Nanobody mutations against a Chitinophagaceae recombinase

The target was the resolvase/invertase-type recombinase catalytic domain-containing protein from Chitinophagaceae.

Target sequence: MHRDQQLPDKKISMTDHIKRRAALLARCSSEANVCDQILKLKQAAAGNYHVDPDDIYGDQVGGGSAFSERAELSRLRANIENGSKQYDVVLATDPSRIARTPEGVQELVEWLEQKGVQLRFVQD

Starting nanobody, numbered sequentially along the chain: QVQLVESGGSLVQPGGSLRLSCAASGRTGSIYIMGWFRQAPGKEREFVAAIRWSSGSTNYADSAKGRFTLSRDNTKNTVYLQMNSLKPDDTAVYYCAAVTFPIRDSDIDWYLYWGQGTQVTVSS

Co-folded model of the target and the binder:
């Protein structure tokens, strides 16, 4: 049984020091500033998620280039697959940061769901 | 997989009304947004209206505001587009579409599932 994806309800924990962990996934064209995208994602995560510097996955690819070579997305997948990182959520600004097609985005969403990880976009 | 079937398209005089239906089947629990798009002869497919599945929140193109109403039957996985005050400019094939992850609801390129379309003709 599948449910629609929704923003998680805010939950109050008896131990306030436990935060859910997030990975920040960014991709900028050759003309775009990766730092601005990552800053927006850090701001969205603040107060809700724990993010370490090595939880930031930013690919810089040139304008007009195919999305087929994503070293940082590959590193994210590997870290989740091998268990070295455990995330509750992956944050991105919009679907084009994941793939150039809806099928590509759906593939990552399904894969993350199998790993117990939610994909969220901060620009609804 | 999600399958979408539109119905209700017909010939109508200017000023008339039609109700279009879109029935969803398959893995409908994964639907995030359902929307309506239309394509007039010689034009590109354009956004008409969308409803977010869990919240019931709706959004309309400027050309549809005040004349079209989108609603959902929660028990039937069906959305309805009530079209009033129809004009010859509304003549088009109307397509139902769905996506299983969050997107900007007017972004046609990110919708994953599409129906076959239903013809609406408003003759002057």
């Amino acid at each position: 049984m599948h449910r629609d994806q929704q923003l998680p309800d805010k939950k109050i924990s008896m131990t306030d020091h436990i935060k859910r962990r997030a990975a920040l996934l960014a991709r900028c064209s050759s003309e775009a500033n990766v730092c601005d995208q990552i800053l927006k994602l850090k701001q969205a995560a603040a107060g809700n998620y724990h993010v370490d510097p090595d939880d930031i996955y930013g690919d810089q690819v040139g304008g007009g280039s195919a999305f087929s070579e994503r070293a940082e997305l590959s590193r994210l997948r590997a870290n989740i697959e091998n268990g070295s990182k455990q995330y509750d959520v992956v944050l991105a600004t919009d679907p084009s940061r994941i793939a150039r097609t809806p099928e590509g985005v759906q593939e990552l969403v399904e894969w993350l769901e199998q790993k117990g990880v939610q994909l969220r976009f901060v620009q609804d | 997989q999600v399958q979408l079937v539109e119905s209700g398209g017909s010939l109508v005089q200017p000023g008339g009304s039609l109700r279009l239906s879109c029935a969803a089947s398959g893995r409908t629990g994964s639907i995030y947004i359902m929307g309506w798009f239309r394509q007039a002869p010689g034009k590109e497919r354009e956004f008409v209206a969308a409803i977010r599945w869990s919240s019931g929140s709706t959004n309309y193109a400027d050309s549809a505001k005040g004349r079209f109403t989108l609603s959902r039957d929660n028990t039937k996985n069906t959305v309805y587009l009530q079209m009033n005050s129809l004009k010859p400019d509304d003549t088009a094939v109307y397509y139902c579409a769905a996506v299983t992850f969050p997107i900007r609801d007017s972004d046609i390129d990110w919708y994953l599932y599409w129906g076959q379309g239903t013809q609406v003709t408003v003759s002057s």

All structures and binding outcomes described here were computed, and none was measured.

Design 1 carried T28->I + Y111->F, and its predicted grip on the target neither tightened nor loosened. Binder position 28, in CDR1, had no lasting contact as either threonine or isoleucine. In CDR3, the ring at 111 only grazed target P102, with or without its hydroxyl, so neither change altered much that the target touched. The starting nanobody remained the parent.

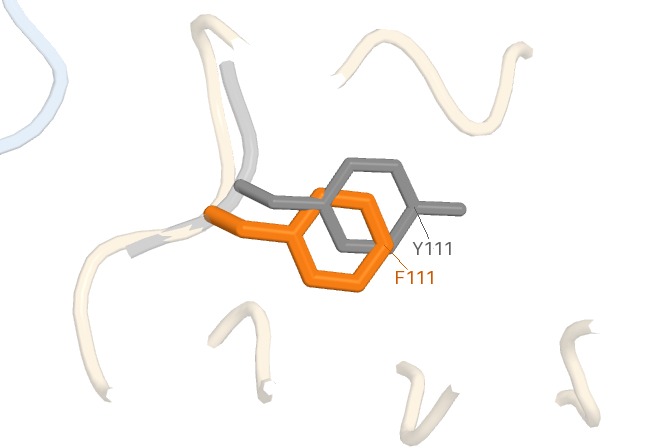
Y111->F, with the old side chain in gray and the new in orange; target residues, blue in other close-ups, are too distant to be drawn. In every panel, a dashed line is a polar contact in that particular model; a bond that most other predictions lack is treated as absent in the text.

Design 2 was F101->L + P102->L, which in silico lowered affinity for the target. In the parent's CDR3, F101 lay against target P95, P102, V105, Q106 and F121, a largely nonpolar patch, and binder P102 rested on target F121. The variant could not be placed reliably. Leucine kept both sites hydrophobic, so the cost may have come from losing a flat aromatic face, the stiffness of proline, or both. Neither mutation was kept.

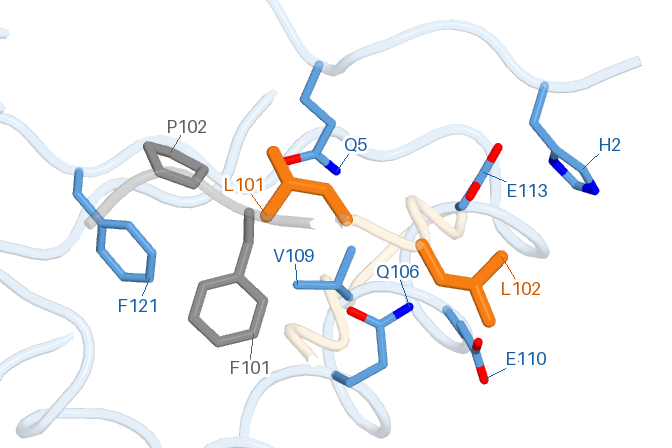
F101->L + P102->L laid onto the parent's pose, with target residues including Q106, V109, E110 and F121.

In design 3, following I33->L + M34->V, predicted binding was enhanced. Neither CDR1 position held a contact with the target before or after, so the contacts did not explain the gain. Reshaping these hydrophobic side chains might have adjusted the packing that supports the binding loops. This design became the parent.

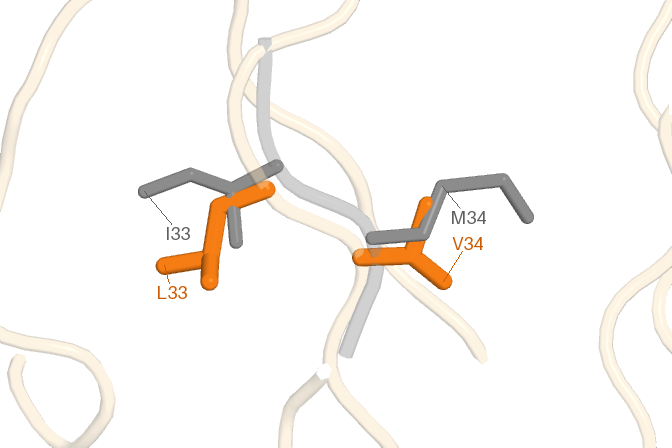
I33->L + M34->V, with no target residue near enough to be drawn.

Once F101->W + P102->N was introduced in design 4, the nanobody was modelled as a tighter binder. W101 kept the phenylalanine's contacts with target P95, P102, V105 and F121, reached V109, and formed a hydrogen bond to Q106. Binder N102 still lay against target F121 and also hydrogen-bonded to its backbone, in a strand. Asparagine offers hydrogen-bond donors that proline lacks, which plausibly suited this spot. Either mutation could have supplied the gain, and both were carried into the new parent.

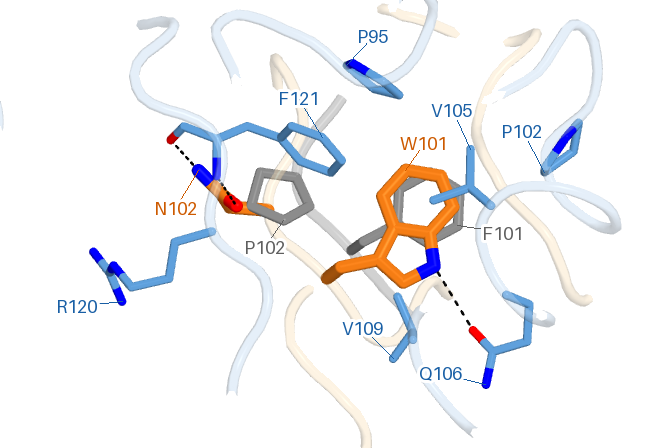
F101->W + P102->N beside target P95, P102, V105, Q106, V109 and F121.

For design 5, N102->K + R104->N, predicted affinity decreased. Binder K102 formed a salt bridge with target D124 but gave up both the backbone hydrogen bond and the packing at target F121. Binder position 104 lost its faint contact with target Q123. A salt bridge at the end of a flexible lysine may have been a poor trade for the close fit of asparagine. Design 4 stayed the parent.

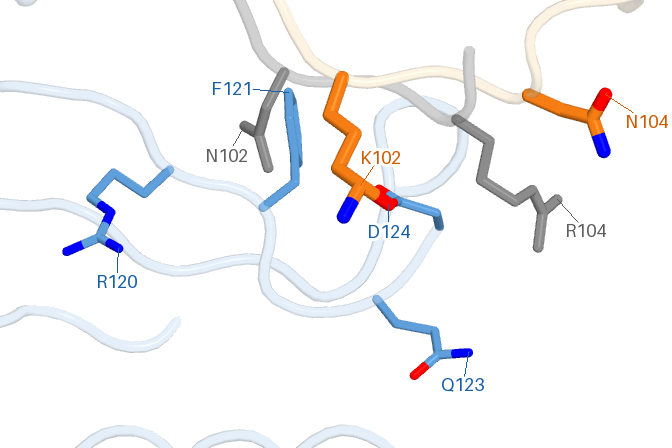
N102->K + R104->N with target R120, F121, Q123 and D124.

In design 6, the modelled interaction between the target and the I103->T + W110->Y variant suffered badly. The parent's W110 spread across target P95, S96, R100, T101, P102 and V105, where a loop meets helical residues, while its I103 only brushed target P95 and Q123. No dependable pose emerged for the variant. Substituting a smaller, more polar ring for the indole seemed the likelier cause, though the threonine could have contributed. The pair was dropped.

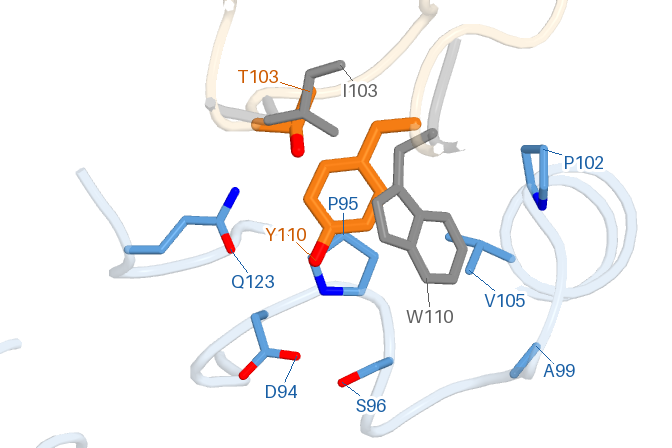
I103->T + W110->Y laid onto the parent's pose, with target residues including P95, S96, P102, V105 and Q123.

With N102->P + R104->S in design 7, the computed grip on the target loosened. Proline at binder position 102 still rested on target F121 but made no hydrogen bond to its backbone, and S104 lost the arginine's light touch on target Q123. This supported a role for the N102 hydrogen bond, although R104 had again changed alongside it. The parent was retained.

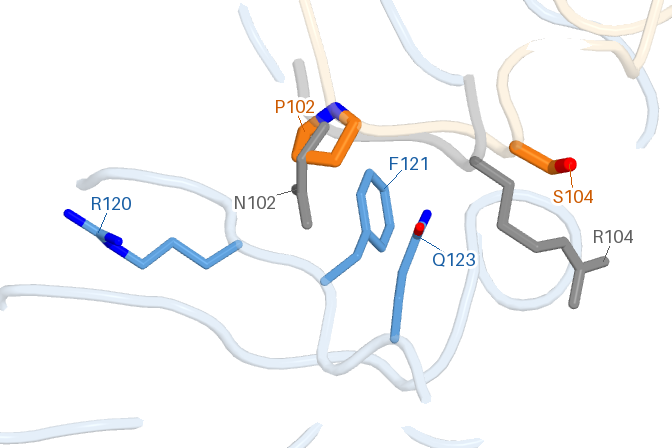
N102->P + R104->S with target R120, F121 and Q123.

Design 8, R27->K + W101->G, sharply lowered affinity in silico. In the parent, R27 of CDR1 formed a salt bridge with target E113, and W101 covered the nonpolar patch around target V105 and F121. The variant's position on the target was uncertain. Lysine preserved the positive charge, whereas glycine removed the whole side chain and freed the backbone, making position 101 the stronger suspect. Both mutations were discarded.

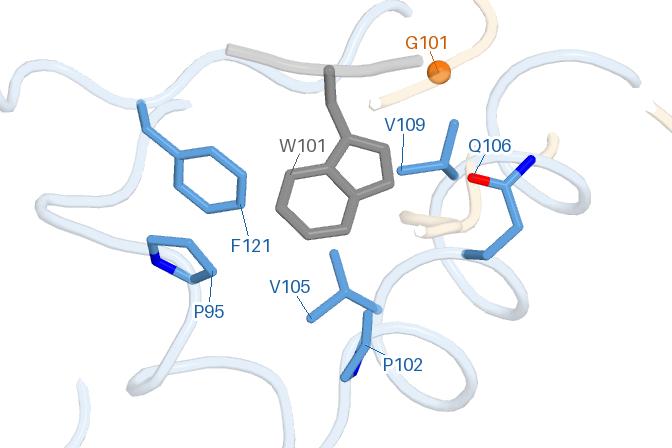
W101->G laid onto the parent's pose, with target P95, P102, V105, Q106, V109 and F121.

In design 9, following W101->G + R104->I, predicted binding was greatly reduced. Binder R104 had only skimmed target Q123, while W101 had been central to the interface, and again no reliable complex was obtained. Similar losses with different accompanying mutations pointed to the shared glycine, which probably left the hydrophobic patch uncovered. Design 4 remained the parent.

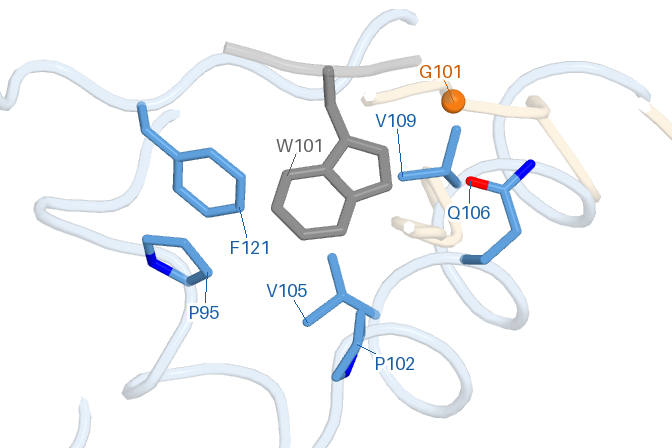
W101->G from design 9 superimposed on the parent's pose, among target P95, P102, V105, Q106, V109 and F121.

Once N102->L + Y113->F was introduced in design 10, the nanobody was predicted to be a much weaker binder. Leucine is close to asparagine in size but has no amide to offer the backbone of target F121. Binder Y113, which lost its hydroxyl, had made only glancing contact with target Q106. The new contacts could not be assigned with confidence, but the result fitted a preference for asparagine at binder position 102. The design was set aside.

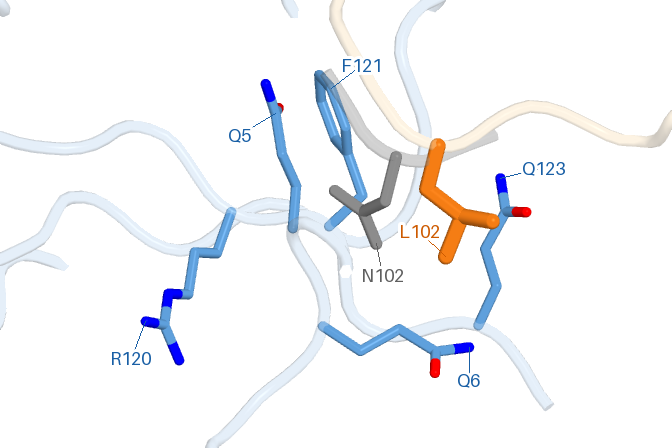
N102->L with target Q5, Q6, R120, F121 and Q123.

For design 11, R104->L + L112->V, computed affinity decreased steeply. The parent's L112 sat against target P102, E103 and Q106 along a helix, and its R104 was marginal, near target Q123. The variant had no trustworthy pose. The shorter, beta-branched valine may have failed to reach the helix, although losing the charge at binder position 104 could also have mattered. The parent was unchanged.

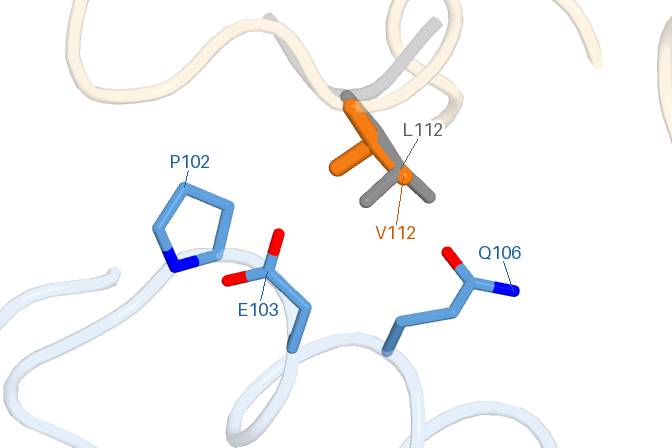
L112->V with target P102, E103 and Q106.

In design 12, the predicted interaction between the target and the D109->S + Y113->G variant suffered. Binder S109 grazed target P102 as the aspartate had, and G113 lost the slight contact with target Q106. Elsewhere, binder I103 settled against target P95. These small shifts did not readily explain the loss, though a glycine could have made CDR3 less ordered. Neither mutation went forward.

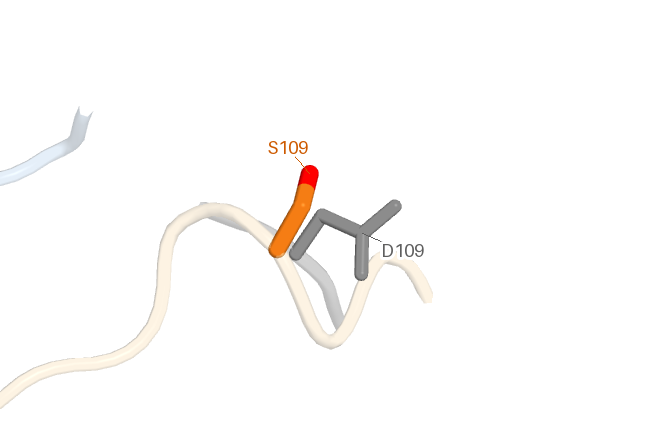
D109->S, with no target residue close enough to be shown.

With D109->E + Y111->G in design 13, the modelled grip loosened greatly. Both binder residues had been at the fringe of the interface, just touching target P102, yet the variant could not be positioned with any certainty. Since phenylalanine at 111 had been tolerated in design 1, a ring there may have braced the loop between binder W110 and L112. An effect of the longer glutamate was not excluded. Design 4 continued as the parent.

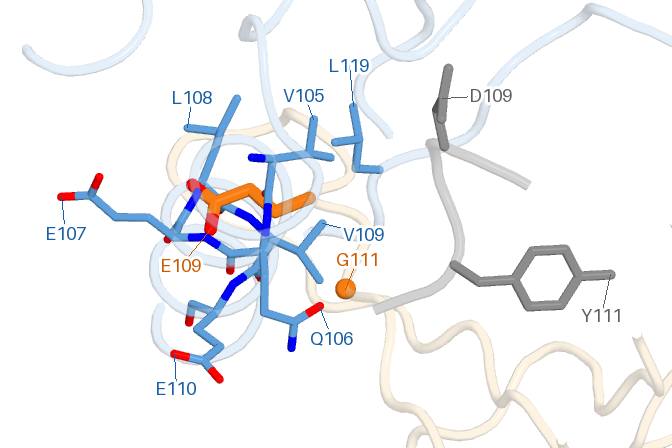
D109->E + Y111->G laid onto the parent's pose, with target residues including V105, Q106, V109 and E110.

Design 14, R27->Q + W110->F, lowered affinity in silico. The neutral Q27 lost the binder's salt bridge to target E113. Binder F110 met the same target residues as tryptophan had, namely P95, S96, R100, T101, P102 and V105, but with a smaller ring. The missing charge pair, less buried surface, or both could have accounted for the decline. The pair was not kept.

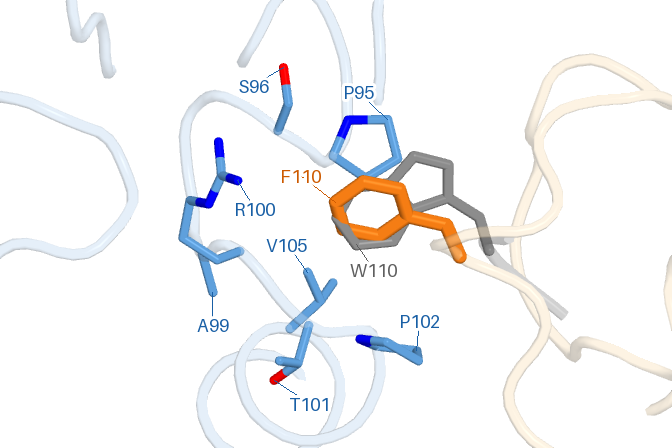
W110->F with target P95, S96, A99, R100, T101, P102 and V105.

In design 15, following W101->F + D105->P, predicted binding was greatly enhanced. Binder F101 kept the packing against target P95, P102, V105, V109 and F121 but lacked the hydrogen bond to Q106, which therefore appeared dispensable. Binder position 105 had no persistent contact as aspartate or proline, so the contacts did not explain the gain. Proline may have stiffened CDR3 in a useful shape, or phenylalanine may have fitted more comfortably, and the two effects were not separated. Both mutations were kept.

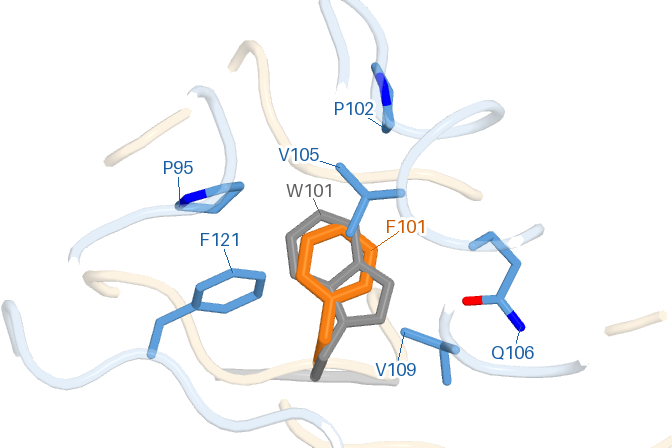
W101->F with target P95, P102, V105, Q106, V109 and F121.

Design 15 was the best overall and was predicted to bind far better than the starting nanobody. It differed from the start by I33->L + M34->V + P102->N + D105->P, position 101 having returned to phenylalanine.

Final sequence: QVQLVESGGSLVQPGGSLRLSCAASGRTGSIYLVGWFRQAPGKEREFVAAIRWSSGSTNYADSAKGRFTLSRDNTKNTVYLQMNSLKPDDTAVYYCAAVTFNIRPSDIDWYLYWGQGTQVTVSS

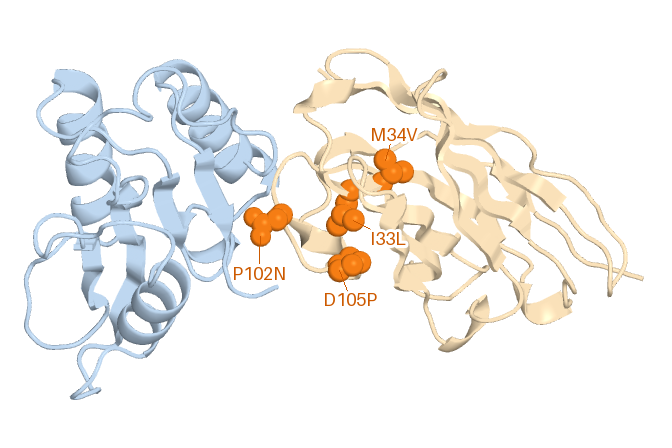
The whole final complex, with the target in pale blue, the binder in pale orange and the side chains that differ from the start as orange spheres.

The predictions favored a binder whose CDR3 covered the nonpolar surface around target P95, P102, V105 and F121 with large hydrophobic side chains. On the binder, that meant an aromatic ring at 101, tryptophan at 110 and leucine at 112, with asparagine at 102 to hydrogen-bond to the backbone of target F121. Other polar contacts completed the final interface: binder R27 paired with target E113, binder Q1 and T100 hydrogen-bonded to target E110 and Q106 respectively, and binder R104 lay against target Q123. Binder L33, V34 and P105 accompanied gains without steady contacts, perhaps by shaping the loops.

Because the mutations came in pairs, the liabilities were inferred rather than isolated. The predictions disfavored designs with glycine at binder positions 101, 111 or 113, a smaller side chain at 110 or 112, a replacement for N102 or R104, or no positive charge at 27.